Swapping side chains on a nanobody against aspartate carbamoyltransferase

The target is a bacterial protein annotated as aspartate carbamoyltransferase. The site combines a loop near its N-terminus with neighbouring helices, strands and loops. Every structure and binding effect here comes from computation, and none has been measured.

Target sequence: MPFDLERTTHRFSRTDTGGVQTVVADDPRDSTQITLVQQHLSAEVERFRRGDFSDPARIHGTEMPGLATLRAHGGRITITYEAVPDGARATYATDDVGLRDALHHWFDAQVSDHGPHATR

Starting nanobody: QVQLVESGGGLVQAGGSLRLSCGASGTTFIFDTMGWYRQASGKQRELVASIIEDGSTYYADSVKGRFTISRDNAKNTVYLQMNSLKPEDTAVYYCKASKLSGLMLFQYWGQGTQVTVSS

Structure prediction before any mutation:
Amino acid sequence: MPFDLERTTHRFSRTDTGGVQTVVADDPRDSTQITLVQQHLSAEVERFRRGDFSDPARIHGTEMPGLATLRAHGGRITITYEAVPDGARATYATDDVGLRDALHHWFDAQVSDHGPHATR
Amino acid sequence: QVQLVESGGGLVQAGGSLRLSCGASGTTFIFDTMGWYRQASGKQRELVASIIEDGSTYYADSVKGRFTISRDNAKNTVYLQMNSLKPEDTAVYYCKASKLSGLMLFQYWGQGTQVTVSS
């Protein structure tokens, strides 16, 4: 994936039913970077819908907070993709408290001590 | 498990050069982005330079023309060649490596290395 992660902003916001993940290019004039972000998130939302967590598992196994639960039960999470002006957004929803809590743990890990490019 | 280890910092006179290196261990994958941040005393950490897997680079305006970032994917290592150093470049320099795997962001920081440029 050829976009520069240090020139994007990643927001992981918890909601009462799940969470919202937004990724935008820091330079709104960088149309190539914006397109690559959108292409990547669109493809990965589709993989999530199929329950395909193989890429994260290959990198860390189940050490990422919440990943083991998401791999086992992620099909009960509704995920919605939408393009935004400078990037893309994925919205996660579930009525299962345990899955919501797993999403929250995963989101919290994304913003904890990860520097200026991942936030709530 | 993943560790980033910086080296090459030190004390140098203005106009001098230093080369920073950062080796990554504990991984079987190539990072999407590797880069260097710096933090001067009392200031926020700022991006100095970054390089993506295909070799494309970015530089902060304050270092363009003086600093060169490069990477060796076979060694999982990123370098920062710093030339024409100024007292304003004095900071702790941090290596950063990141990977966006699926929808999951993975980021790793080095311990930092001090660069001091005397006038």

Residues are numbered sequentially along each chain, not by an antibody scheme. Each variant is made from, and compared with, the best so far, called the working design. Swapped residues always belong to the binder, and the residues they touch belong to the target.

1. In CDR1, T33 hydrogen-bonds to the target's L5 backbone and rests on E6; in CDR3, K99 lies against I59. Suppose T33→S and K99→L were introduced. What would happen to binding? It would likely improve, so this becomes the working design. S33 keeps the hydrogen bond and fits against both L5 and E6, while L99 stays on I59. A smaller polar residue may seat better, or leucine may suit the greasy I59.

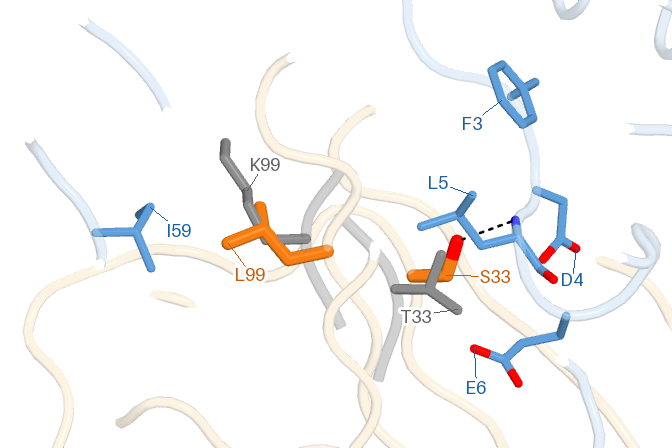
T33→S and K99→L beside target F3 to E6 and I59, with old side chains gray, new ones orange and target residues blue. The close-ups each come from a single predicted structure, whose polar contacts are dashed; a bond that most other predictions lack is treated as absent in the text.

2. Binder F29 touches I59, G102 makes a backbone hydrogen bond to H40, and F106 covers I59 and H60. What happens if we go with F29→Y, G102→W and F106→W? Predicted binding gets weaker. Y29 adds R58, and W102 bonds to E44 and reaches D52, F53, S54 and L67. W106 trades its partners for M64, a move that may offset those gains.

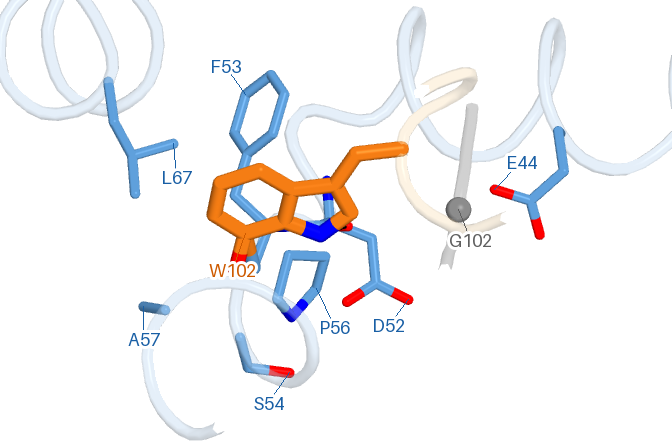
G102→W with target E44, D52, F53, S54 and L67.

3. Binder L103 sits against E44, F48 and W106, its backbone bonded to Q21; F106 covers I59 and H60, and Q107 touches H114. Is the L103→D, F106→S, Q107→L variant an improvement or a regression? A large predicted regression, with no reliable placement on the target. Putting a negative charge beside E44 and aromatic rings is plausibly costly, as is removing the ring at 106.

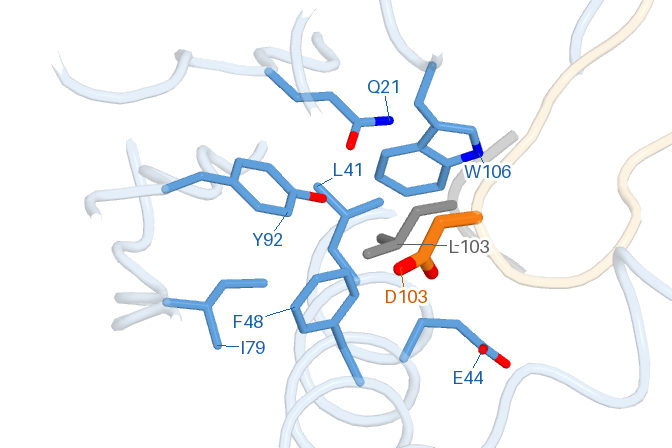
L103→D laid onto the earlier design's pose, near target Q21, E44, F48 and W106.

4. In CDR2, Y58 leans on R7; in CDR3, S101 hydrogen-bonds to the D55 backbone. How would binding respond to Y58→T and S101→G? It would probably weaken sharply. T58 still meets R7, but G101 only grazes D55, P56 and I59. Binder S50 loses its bond to D4, and S33 and L47 leave E6, suggesting a looser hold on the N-terminal loop.

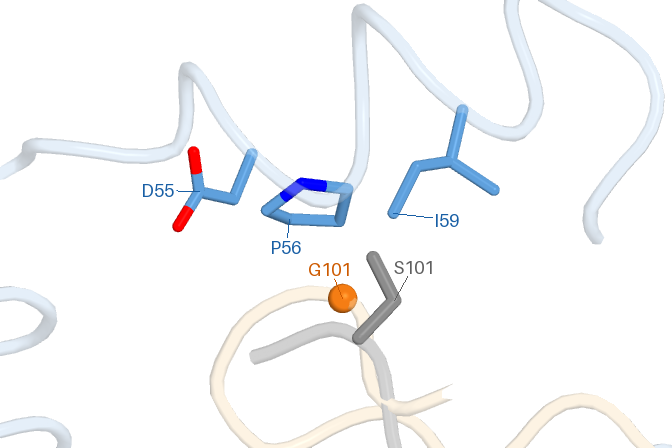
S101→G with target D55, P56 and I59.

5. Binder L100 nestles among F3, L5, H10 and H40, while Y58 meets R7. What if we go with Y58→D and L100→Y? Predicted binding gets much weaker, and the bound arrangement is uncertain. Tyrosine may be too bulky for leucine's niche, and aspartate, though opposite in charge to R7, lacks a broad face to lay against it.

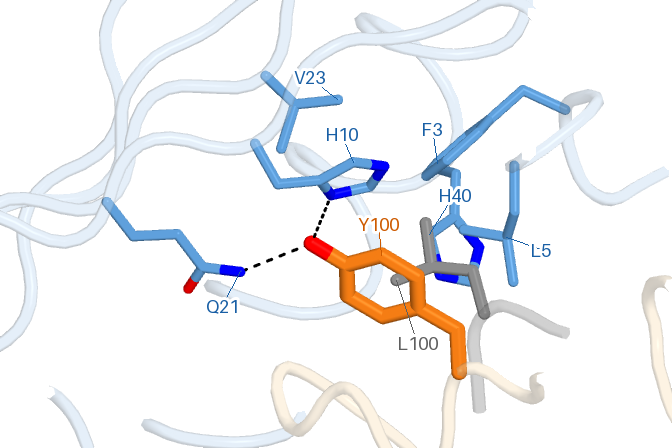
L100→Y with target F3, L5, H10 and H40.

6. Binder F29 touches I59, S33 holds L5 and E6, and Y58 meets R7. Is F29→W, S33→I and Y58→F a step forward or back? A long step back in the prediction. W29 moves to R58 and H60, and F58 has no lasting partner. I33 touches M1, L5 and E6 but cannot form serine's hydrogen bond. Binder Y37 and S50 also lose bonds to H117 and D4, so the disturbance seems to spread.

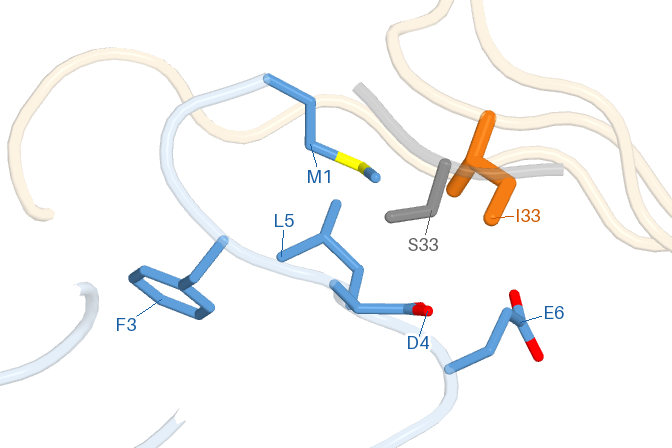
S33→I with target M1, D4, L5 and E6.

7. Binder S33 bonds to the L5 backbone, G102 bonds to H40, and Q107 touches H114. Suppose we introduce S33→T, G102→F and Q107→R. What would binding do? It would probably weaken. T33 keeps serine's contacts, and F102 bonds to E44 and lies against R47, F48 and F53. R107 merely brushes residues around H117. The loss may come from 33 or 107, since the new ring looks well accommodated.

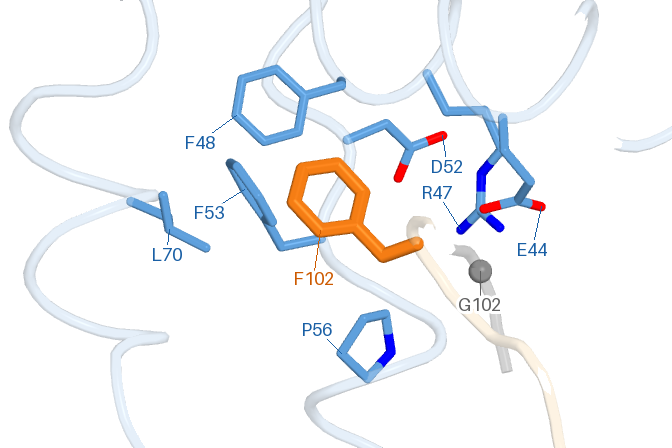
G102→F with target E44, R47, F48 and F53.

8. Binder Y58 rests on R7, and F106 on I59 and H60. What happens with Y58→L and F106→P? Predicted binding falls steeply, and no dependable complex emerges. Both swaps remove aromatic surface, and proline may also distort the CDR3 backbone.

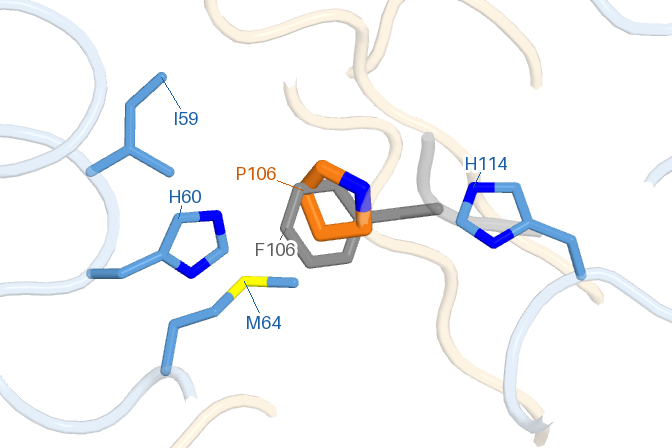
F106→P with target I59, H60 and M64.

9. Binder S33 and S98 both touch L5, bonding to its backbone and to E6 respectively; L103 lies against E44, F48 and W106. Is the S33→Y, S98→Q, L103→F variant an improvement or a regression? A severe predicted regression, with its docking unresolved. Enlarging both serines probably crowds the N-terminal loop, so this says little about F103 itself.

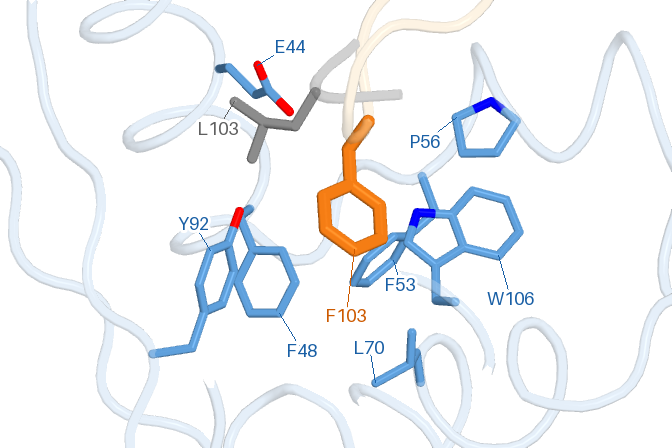
L103→F with target E44, F48, Y92 and W106.

10. Binder I52 covers P2 and D4, L103 meets E44, F48 and W106, and Q107 touches H114. What would I52→Y, L103→W and Q107→Y do to binding? It would likely weaken greatly. The nanobody finds no convincing position. The added rings may be more than the surface can accommodate, though none can be singled out.

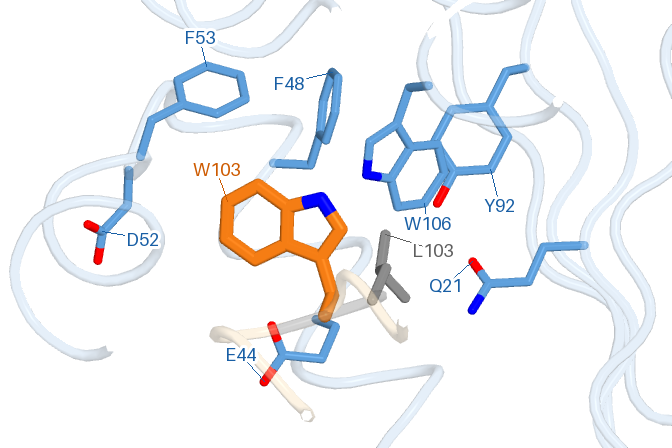
L103→W with target E44, F48, Y92 and W106.

11. Binder F29 and F106 share I59, F106 also touches H60, and S33 holds L5 and E6. What if we go with F29→L, S33→D and F106→N? Predicted binding gets far weaker, with no trustworthy fit. Aspartate would sit near the acidic D4 and E6, and the smaller residues probably cover I59 less well.

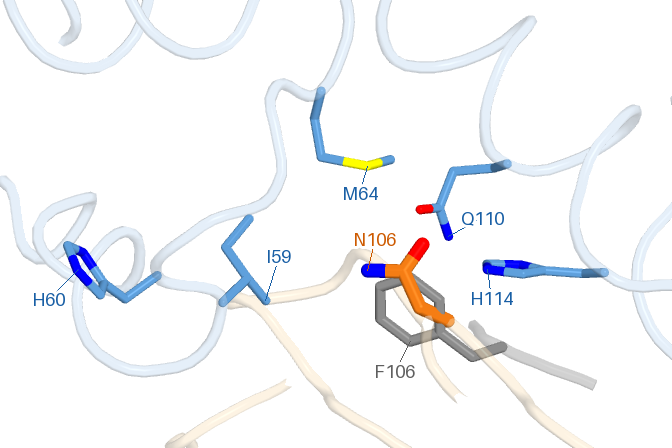
F106→N with target I59, H60 and M64.

12. Binder S50 bonds to D4 and touches E6, Y58 meets R7, and L99 meets I59. Is S50→Q, Y58→F and L99→S a gain or a loss? A predicted loss. Q50 and F58 keep their partners, but S99 hardly reaches L5 or I59. Despite small gains elsewhere, binder S33 and L47 leave E6 and I52 leaves D4, perhaps because the longer glutamine nudges the target loop away.

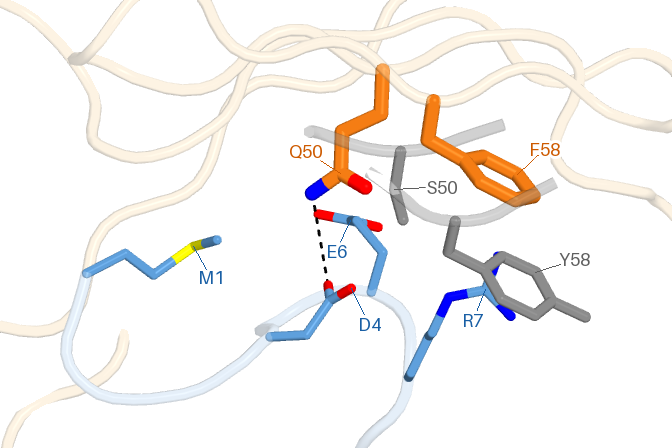
S50→Q and Y58→F with target M1, D4, E6 and R7.

13. Binder S33 holds L5 and E6, L100 sits among F3, L5, H10 and H40, and L105 touches L5, H10 and F12, its backbone bonded to Q110. Suppose S33→R, L100→I and L105→I were introduced. How would binding change? It would probably drop steeply, and the complex cannot be modelled with confidence. Arginine may overfill serine's space, and isoleucine, branching nearer the backbone, may fit the leucine niches poorly.

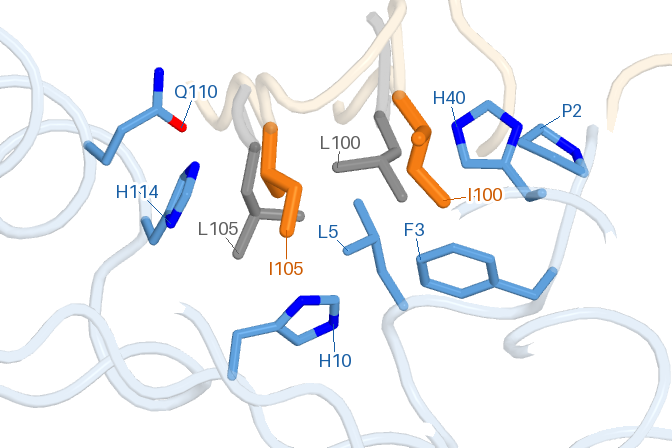
L100→I and L105→I with target F3, L5, H10, H40 and Q110.

14. In CDR2, E53 and D54 have no stable target partners; G102 bonds to H40. What happens with E53→I, D54→G and G102→H? Predicted binding improves, and this becomes the working design. I53 reaches P2, while G54 stays free. H102 bonds through its backbone to E44, bonds to the D52 backbone, and rests on D52 and F53. Binder L100 and L105 give up H40 and F12. The new contacts may help, as may shedding negative charge near an acidic loop.

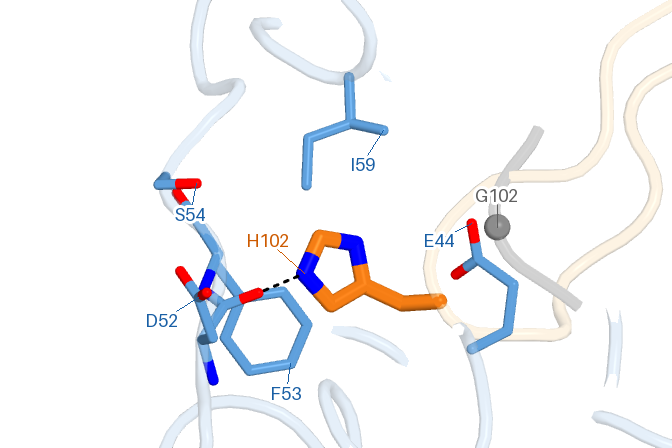
G102→H with target E44, D52 and F53.

15. Binder K96 forms a salt bridge with E6, L103 touches Q21, E44, V45 and F48, and F106 touches I59 and M64. Is the K96→D, L103→S, F106→V variant an improvement or a regression? A large predicted regression, lacking a credible bound position. Reversing the charge probably repels E6, while the other swaps remove hydrophobic bulk.

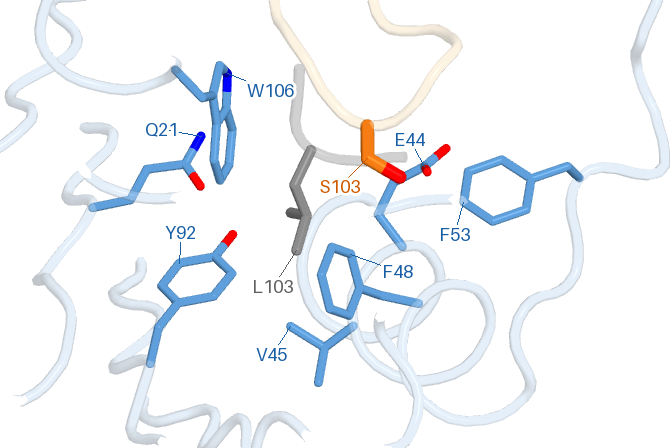
L103→S laid onto the earlier design's pose, near target Q21, E44, V45 and F48.

16. Binder L99 now only skims L5, H102 engages E44, D52 and F53, and L103 touches Q21, E44, V45 and F48. Suppose L99→K, H102→F and L103→F were introduced. What would happen to binding? It would likely improve, and the swaps are kept. The nanobody shifts, and K99 forms a salt bridge with D55 and touches M64. F102 bonds through its backbone to Q21 and E44 and lies against E44, R47, F48, F53, L67 and L70. F103 reaches the target's L70, Y92, L103, W106 and F107. Binder T28 gains bonds to the I59 and T62 backbones, though L105 leaves L5. The rings plausibly fill a hydrophobic pocket together; each appeared earlier in a weaker variant, so context seems to matter.

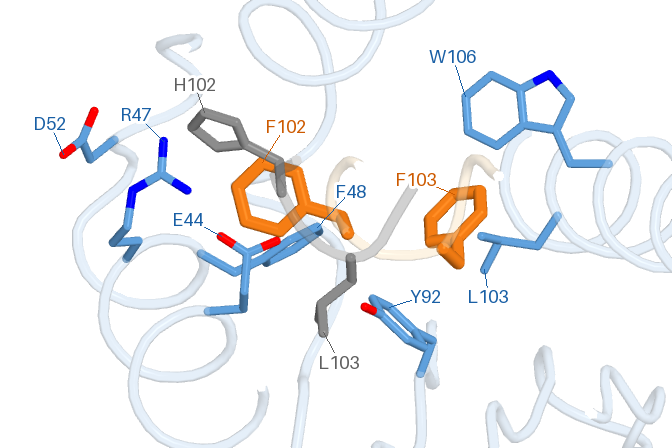
H102→F and L103→F with target E44, R47, F48, Y92, L103 and W106.

This last variant is the best overall, with a confidently modelled interface and predicted binding far better than the start. It carries T33→S, E53→I, D54→G, G102→F and L103→F, with lysine restored at 99.

Final nanobody: QVQLVESGGGLVQAGGSLRLSCGASGTTFIFDSMGWYRQASGKQRELVASIIIGGSTYYADSVKGRFTISRDNAKNTVYLQMNSLKPEDTAVYYCKASKLSFFMLFQYWGQGTQVTVSS

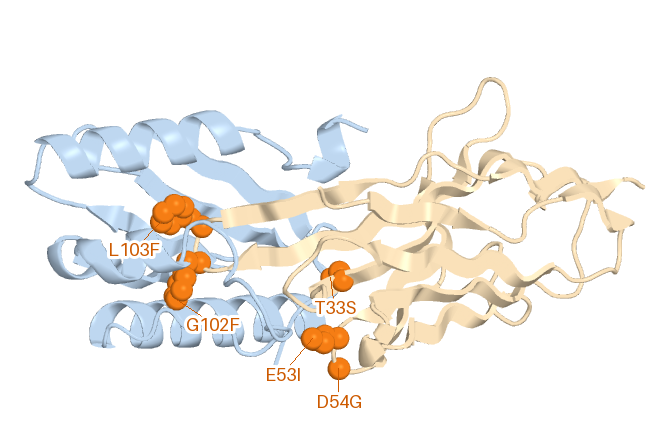
The final complex, target pale blue and binder pale orange, with side chains that differ from the start as orange spheres.

Because swaps came in groups, preferences at single positions remain inferences. At the target's D4 to R7 loop, the predictions favor small hydroxyl residues at binder 33, 50 and 98, tyrosines at 37 and 58, and K96 opposite E6. They favor isoleucines at 52 and 53 over P2, and leucines at 100 and 105 against F3, L5, H10 and F12. In the final pose, they favor phenylalanines at 102 and 103 in the pocket lined by F48, F53, L70, Y92 and W106, with K99 facing D55 and binder F29 and F106 on M64. They argue against bulk or charge at 33, acid at 96, small polar residues at 103, and replacing Y58, L100 or F106.